Interviewer: The target is a bacterial STAS domain-containing protein, with this sequence: MLKITRVTGTGTTTLMVSGRIRAEELPDLRRSVEAEPTRDVVLDLSEVSLVDVEVVRFLLHCEMQGIRLAHCPAYVREWMVREKRPP

The starting binder is a nanobody, numbered sequentially along its chain: QVQLVESGGGLVQAGGSLRLSCAASGSIYDLWFMGWYRQAPGKQREVVATSLSEDYTYYADSVKGRFTISRDNDKNTVDLQMNNLKPEDTADYYCRAAELIPSGDLIDYWGQGTQVTVSS

In silico complex, binder last:
């Protein structure tokens, strides 16, 4: 199951994300990210075990907004690269 | 290393236009992200517009329809066309680029900034 822990530092908010993230969990993750609209936000993905394509697209959207991904698993990054390329 | 050089800032009347340009140079492996941020006096820095590719662009709600980001991957440049400028657009504008390295990590680079002042 998706678990999100918020860690606030000086000028940076880190969202520690763990578990499986499916499209059904995206509203909760999106809500947590949107709670910090004007701060530097980092999504820490070190404990993420499984994602689907809708989550990959959401992560691309996060990076377009200037949100940073920390400890992004290699397979997730590779999938993001493929998804960013036009068909 | 990558260096970012911004240009195009200045003073403009409300309703006017400016075009900002940012050129990346140096030893570049893969520029994943280029974009524009701004910081007004006494405020936190905020994202204005960003580009991962031609098909993946983002605009802050406050600038949609007025600002257009464009990116030239052959020249490693990103431009920001700012139309219908308002006094609230007054800020230091910063170019940001992120280089994707083989490990999958991103390395951030920032420009020195260019001042945009919009007078009423």
């Amino acid at each position: 199951m998706l678990k999100i822990t918020r860690v606030t530092g000086t000028g940076t908010t880190t969202l520690m994300v763990s578990g499986r993230i499916r499209a059904e969990e995206l509203p909760d993750l999106r809500r947590s990210v949107e709670a910090e609209p004007t701060r530097d936000v980092v999504l820490d993905l070190s404990e993420v075990s499984l994602v689907d394509v809708e989550v990959v697209r959401f992560l691309l959207h996060c990076e377009m907004q200037g949100i940073r991904l920390a400890h992004c698993p290699a397979y997730v990054r590779e999938w993001m690269v493929r998804e960013k390329r036009p068909p | 290393q990558v260096q970012l050089v911004e240009s195009g800032g200045g003073l403009v009347q409300a309703g006017g236009s400016l075009r900002l340009s940012c050129a990346a140079s140096g030893s570049i492996y893969d520029l994943w992200f280029m974009g524009w941020y701004r910081q007004a006096p006494g405020k936190q820095r905020e994202v204005v517009a960003t580009s991962l590719s031609e098909d993946y662009t983002y605009y802050a709600d406050s600038v949609k329809g007025r600002f257009t980001i464009s990116r030239d991957n052959d020249k490693n440049t990103v431009d920001l066309q700012m139309n219908n400028l308002k006094p609230e657009d007054t800020a230091d504008y910063y170019c940001r680029a992120a280089e994707l390295i083989p490990s999958g990590d991103l390395i951030d680079y920032w420009g020195q900034g260019t001042q945009v002042t919009v007078s009423s």

Where do they meet?

Designer: Mainly on a helical surface of the target. Trp32 in the binder's CDR1 lies against the target's Leu60, Met80, Val81 and Lys84 and hydrogen-bonds to Glu63. CDR2 gathers around the target's Met64 and Lys84, while CDR3 reaches its Arg77. All structures and binding outcomes here are computed, not measured.

Interviewer: Does F33L/D55W make the nanobody bind better?

Designer: Yes, predicted binding goes up, and this becomes the working design. In CDR1, Leu33 only grazes the target's Glu63 and Met64, as phenylalanine did. In CDR2, Trp55 rests against the target's Pro86, which aspartate hardly reached, and the binder's Leu52 gains contact with the target's Leu60. Aromatic rings pair well with proline, though either mutation could contribute.

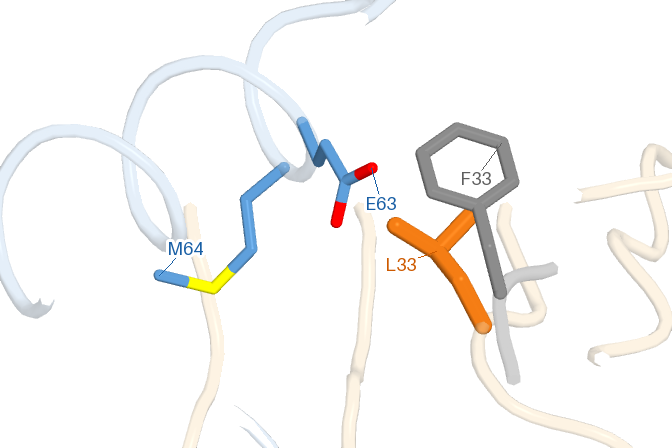
F33L beside the target's Glu63 and Met64, with the old side chain gray, the new one orange and target residues blue. Only one of the repeated predictions is pictured each time, with dashes for its possible hydrogen bonds; the discussion ignores those that don't recur across predictions.

Interviewer: Compared with the working design, does L52T/Y58N improve binding?

Designer: No, predicted binding declines sharply, with no reliable pose. In CDR2, Leu52 normally covers the target's Leu60, Met64 and Lys84, and Tyr58 its Met64 and Gln65. Smaller, polar replacements probably leave that largely nonpolar patch poorly covered.

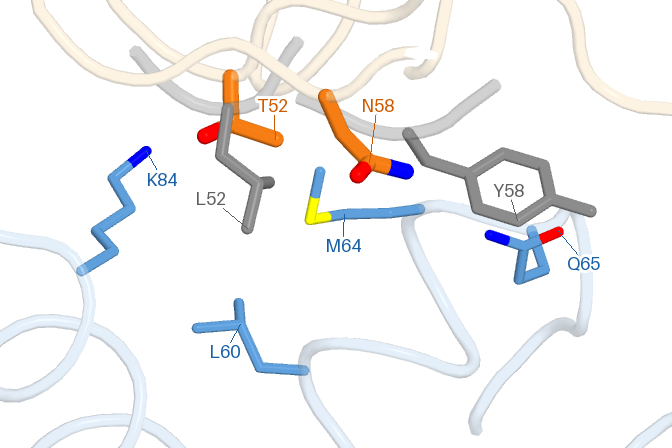
L52T/Y58N with the target's Leu60, Met64, Gln65 and Lys84.

Interviewer: Is the L33S/W55D variant a stronger binder?

Designer: No, it's predicted to be weaker. Ser33 makes no lasting contact, and Asp55 merely brushes the target's Pro86, where tryptophan packed. The binder's Trp32, Tyr56 and Tyr58 pick up contacts, apparently without making up the loss.

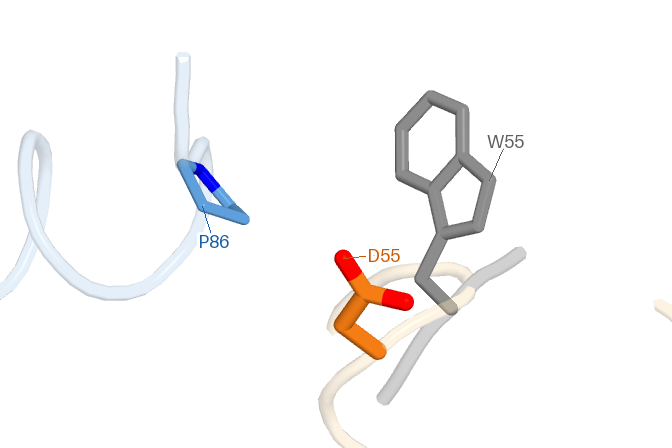
W55D beside the target's Pro86.

Interviewer: Is binding better after T50V/S53Y, or not?

Designer: Much better in the prediction, so both CDR2 mutations join the working design. Val50 keeps threonine's packing on the target's Met64 but cannot hydrogen-bond to its backbone; the binder's framework Tyr37 now does that. Tyr53 skims the target's Val81, where serine skimmed Lys84. Binder Trp55 spreads onto the target's Lys84 and Arg85, while Trp32 lets go of Glu63, Met80 and Lys84. The gain may come from this resettling, and I can't assign it to either mutation.

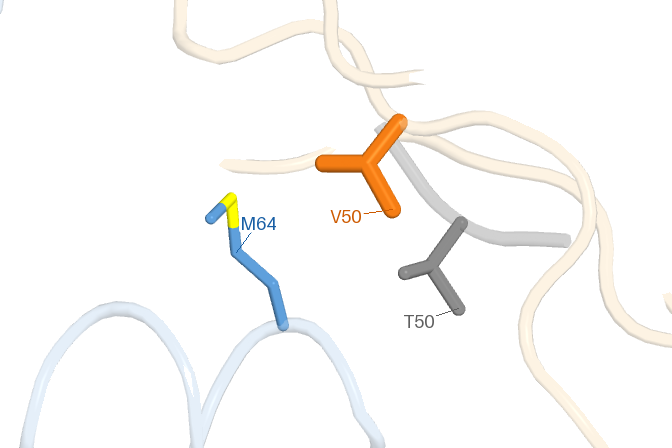
T50V beside the target's Met64.

Interviewer: Does Y56D/L106K help it bind?

Designer: No, it's predicted to bind far worse, and no dependable pose emerges. Tyr56 in CDR2 lies on the target's Met64 and Lys84, and Leu106 in CDR3 on its Glu63 and Arg77. Charged replacements might seem to offer salt bridges, but probably sacrifice packing along those long side chains.

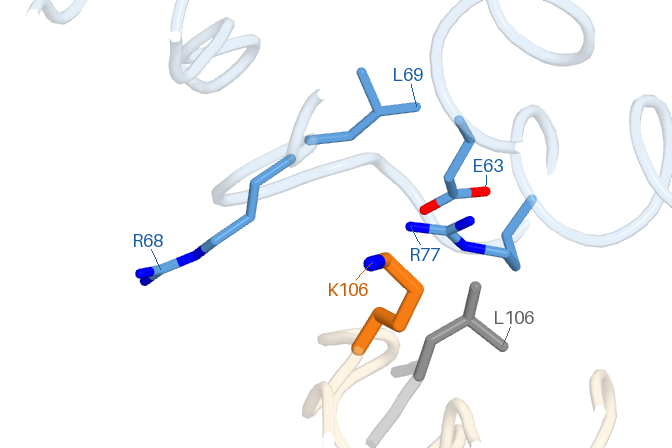
L106K with the target's Glu63, Arg68, Leu69 and Arg77.

Interviewer: Does V50T/W55D improve on the working design?

Designer: No, computed binding declines steeply. Thr50 recovers its hydrogen bond to the target's Met64 backbone, and the binder's Tyr37 loses its own, suggesting they compete. Asp55 abandons tryptophan's contacts with the target's Lys84, Arg85 and Pro86. With both changed, valine's separate worth stays unclear.

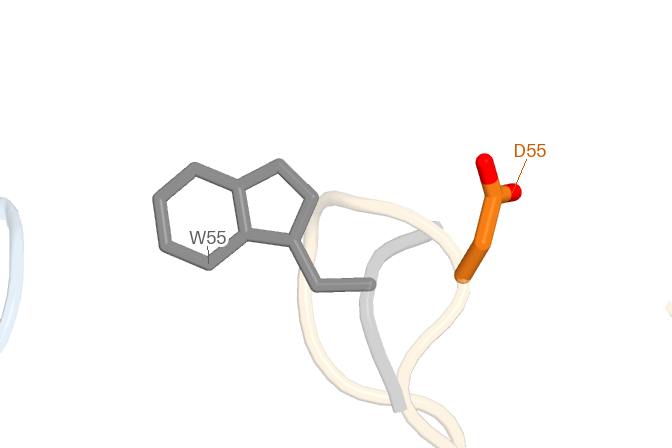
W55D with the old binder laid onto the new pose, and no target residue close enough to draw.

Interviewer: Is W55P/L106F a stronger binder?

Designer: No, the prediction is much weaker, without a trustworthy pose. Proline removes the broad ring lying along the target's Lys84 to Pro86 and constrains the CDR2 backbone. Phenylalanine may also be too bulky for leucine's place by the target's Glu63 and Arg77.

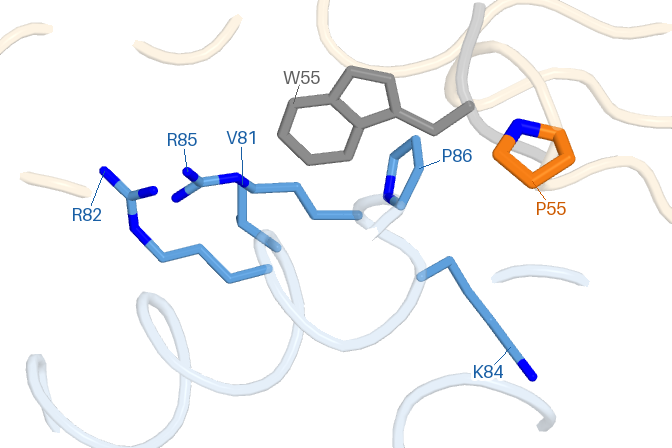
W55P laid onto the earlier design's pose, with the target's Val81, Arg82, Lys84, Arg85 and Pro86.

Interviewer: After Y56D/L106E, is binding better or not?

Designer: Not better; it's modelled as far worse, with no convincing pose. Glu106 could in principle pair with the target's Arg77, but would also sit near its Glu63. Neither charge at 106 works alongside Asp56, so losing the tyrosine's cover of the target's Met64 and Lys84 is a plausible common cause.

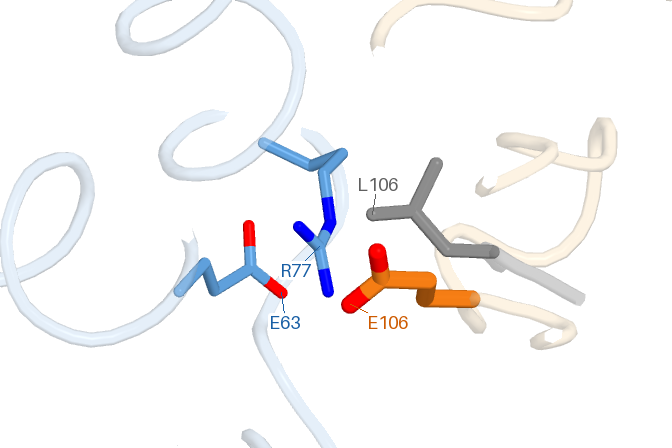
L106E with the target's Glu63 and Arg77.

Interviewer: Does W32F/L100F make it bind better?

Designer: No, it's expected to bind worse. The smaller Phe32 keeps the target's Leu60 but loses Val81. In CDR3, Phe100 meets the same target residues as leucine, Arg77 and Val81. Despite some new contacts elsewhere, binder Trp55 leaves the target's Lys84, and Tyr58 loses its hydrogen bond to Gln65. Keeping things nonpolar apparently isn't enough to preserve the fit.

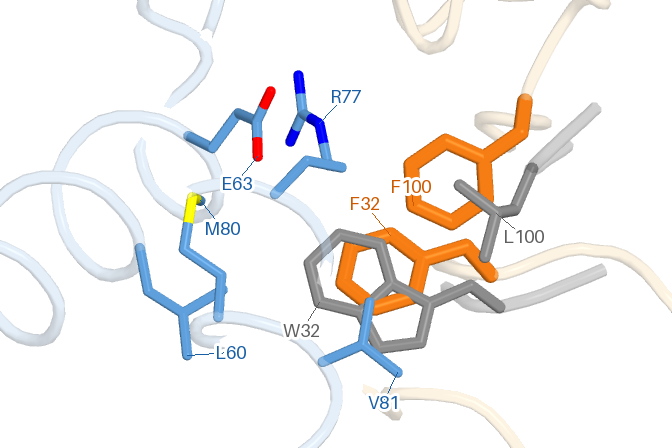
W32F/L100F with the target's Leu60, Glu63, Arg77, Met80 and Val81.

Interviewer: Has binding improved with W55D/D105G?

Designer: No, predicted binding falls a long way. Position 105 in CDR3 has no stable contact either way, though glycine could loosen the loop. Asp55 only grazes the target's Lys84, giving up the packing from there to Pro86. Even beside lysine and arginine, a negative charge seems a poor substitute for the ring.

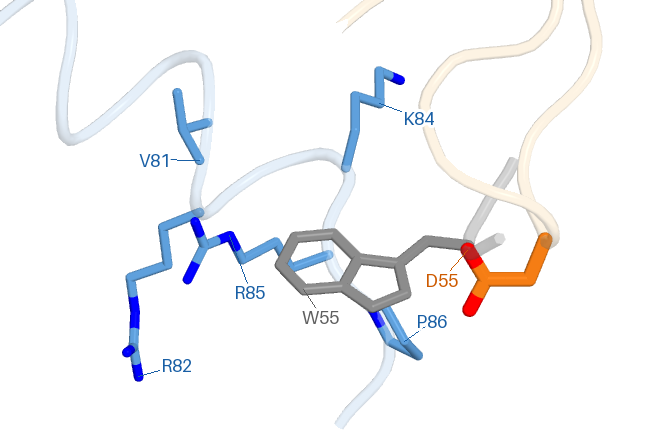
W55D with the target's Val81, Arg82, Lys84, Arg85 and Pro86.

Interviewer: Is the W55G/Y58D variant stronger?

Designer: No, it's a much weaker binder in the model. Neither new residue holds a contact. The Trp55 packing disappears, along with Tyr58's packing on the target's His61 and Met64 and its bond to Gln65. Framework Val47 also leaves the target's Gln65. CDR2 seems to lose its grip on both sides.

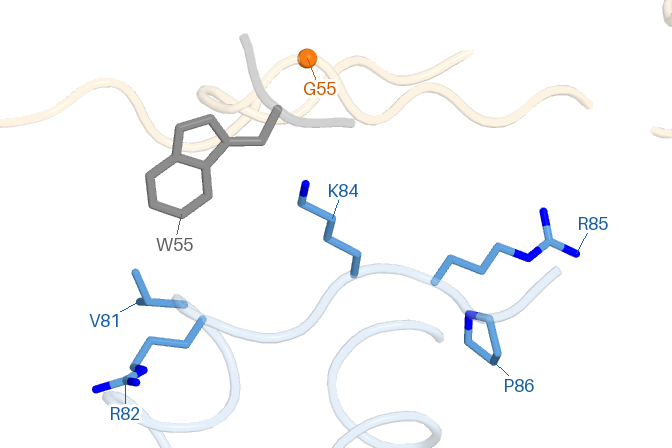
W55G with the target's Val81, Arg82, Lys84, Arg85 and Pro86.

Interviewer: Is binding better after W32L/L52W, or not?

Designer: It's worse, by the prediction. Leu32 only brushes the target's Arg77 and Val81, where tryptophan packed on Leu60 and Val81. Trp52 keeps the target's Leu60 and Met64 but loses Lys84, and binder Leu100 slips off Val81. Swapping the large and small side chains suggests that where the bulk sits matters.

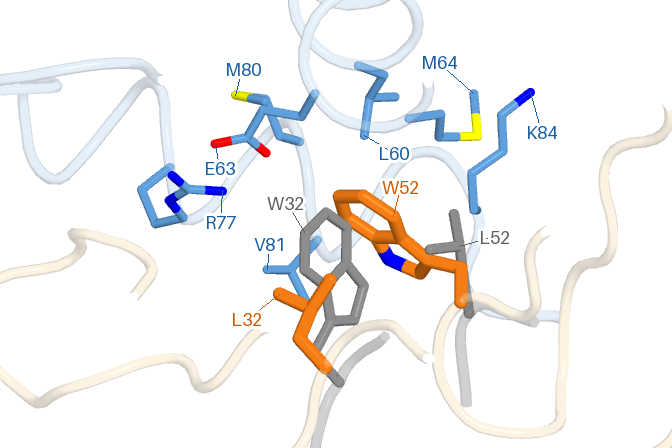
W32L/L52W with the target's Leu60, Glu63, Met64, Arg77, Met80, Val81 and Lys84.

Interviewer: Does L33R/L100I strengthen binding?

Designer: No, it's predicted to bind far worse, with no credible pose. Leu33 by now packs on the target's Met64, and arginine would bring a long, charged chain to that nonpolar contact. Isoleucine branches nearer the backbone, which might disturb leucine's fit at 100 against the target's Arg77 and Val81.

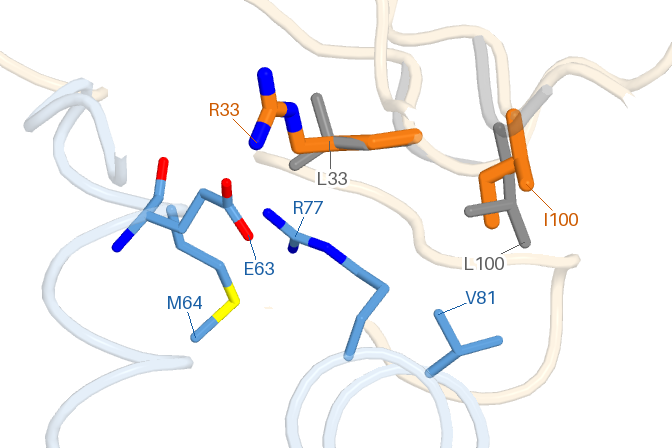
L33R/L100I laid onto the earlier design's pose, with the target's Glu63, Met64, Arg77 and Val81.

Interviewer: Against the working design, does Y58S/G104P improve binding?

Designer: No, expected binding drops heavily, and the pose is uncertain. Serine keeps a hydroxyl but lacks tyrosine's reach and ring for the target's His61, Met64 and Gln65. Gly104 hardly touches the target's Arg77, though proline there could reshape CDR3.

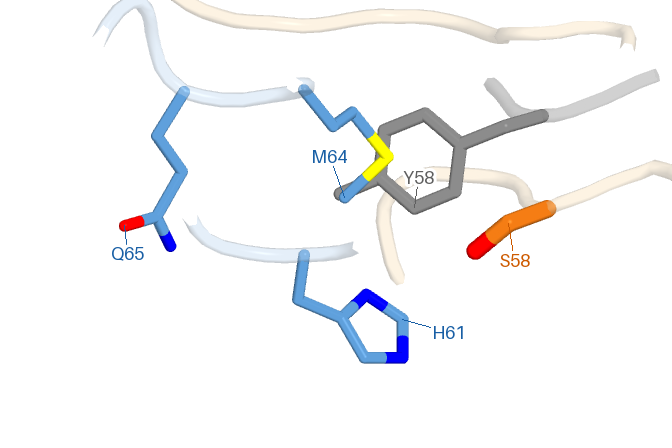
Y58S with the target's His61, Met64 and Gln65.

Interviewer: Is R96K/L106A a stronger binder?

Designer: No, it's predicted to bind about as well, so the working design stays. In CDR3, Lys96 loses arginine's hydrogen bond to the target's Glu63 backbone, and Ala106 barely reaches Glu63 and Arg77. New hydrogen bonds, from binder Trp32 to the target's Glu63 and from Asp105 to its His71 backbone, may compensate. Neither original side chain looks indispensable.

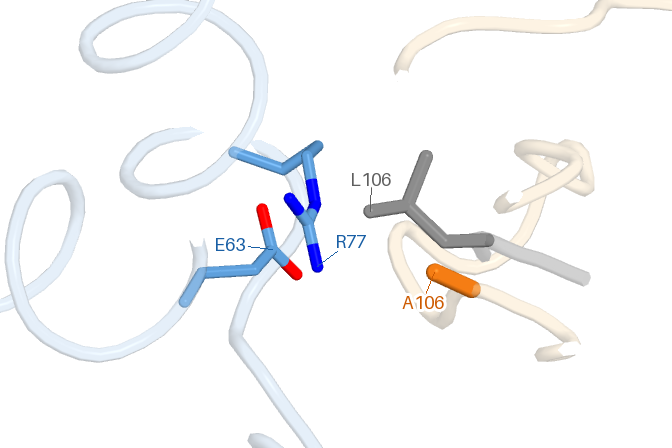
L106A with the target's Glu63 and Arg77.

Interviewer: Is binding better after L52V/G104Q, or not?

Designer: Not better; the computed result is far worse. Gln104 gains over glycine, packing on the target's Ala74 and Arg77 with a backbone hydrogen bond to the latter. But the shorter Val52 loses the target's Met64 and Lys84 and only skims Leu60, and binder Tyr58 loses its bond to Gln65. Gains at the edge apparently don't repay losses at the centre.

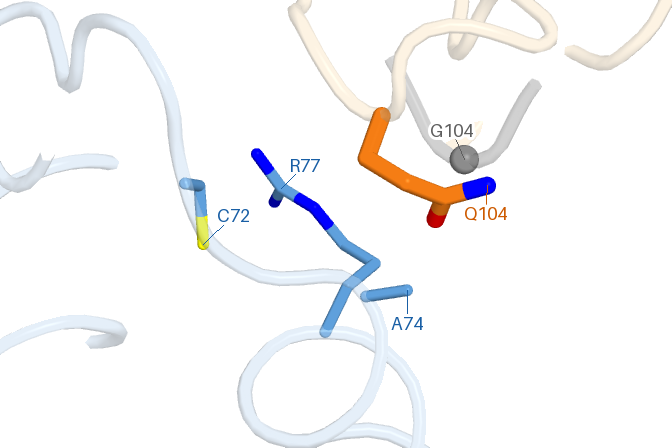
G104Q with the target's Cys72, Ala74 and Arg77.

Interviewer: Does Y58G/L106K make it bind better?

Designer: No, predicted binding is far worse, with no settled pose. Glycine removes the side chain serving the target's His61, Met64 and Gln65, while lysine puts a positive charge near its Arg77. Either could be responsible.

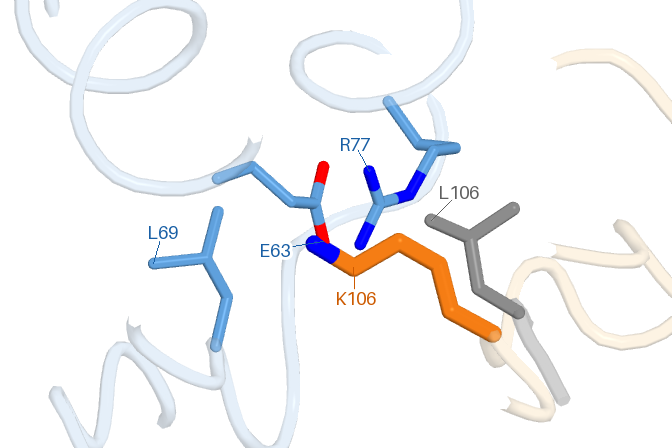
L106K laid onto the earlier design's pose, with the target's Glu63, Leu69 and Arg77.

Interviewer: Which design comes out best overall?

Designer: The one carrying F33L/T50V/S53Y/D55W, with a confidently modelled interface and far better predicted binding than the start: QVQLVESGGGLVQAGGSLRLSCAASGSIYDLWLMGWYRQAPGKQREVVAVSLYEWYTYYADSVKGRFTISRDNDKNTVDLQMNNLKPEDTADYYCRAAELIPSGDLIDYWGQGTQVTVSS

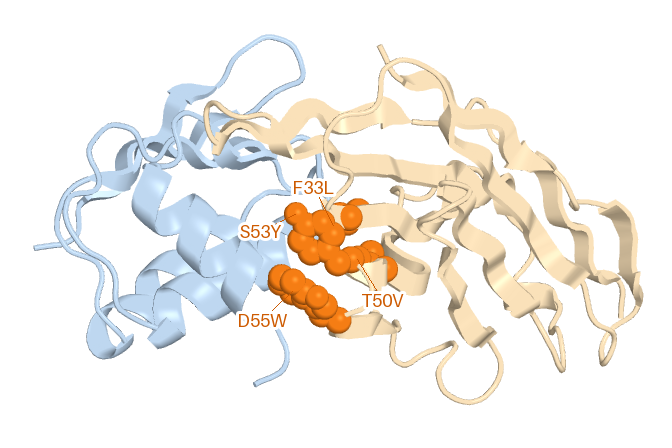
The whole final complex, with the target pale blue, the binder pale orange and side chains that differ from the start as orange spheres.

Interviewer: What does this target want from a binder?

Designer: The predictions favor close, mostly nonpolar cover of the target's Met64 and its neighbours, supplied by binder Leu33, Val50, Leu52, Tyr56 and Tyr58. They favor tryptophan at 55 along the target's Lys84, Arg85 and Pro86, tryptophan at 32 across Leu60 and Val81, and leucine at 100 against Arg77 and Val81. Hydrogen bonds accompany that packing, from binder Tyr37 to the target's Met64 backbone and from Tyr58 to Gln65. Binder positions 96 and 106 tolerate lysine and alanine together, and the contacts don't establish a role for Tyr53.

Every variant pairs two mutations, so individual preferences remain inferences. Still, the predictions argue against resizing the binder's Leu52, shrinking its aromatics at 32, 55, 56 and 58, or trading packing for charge simply because the target has charged residues nearby.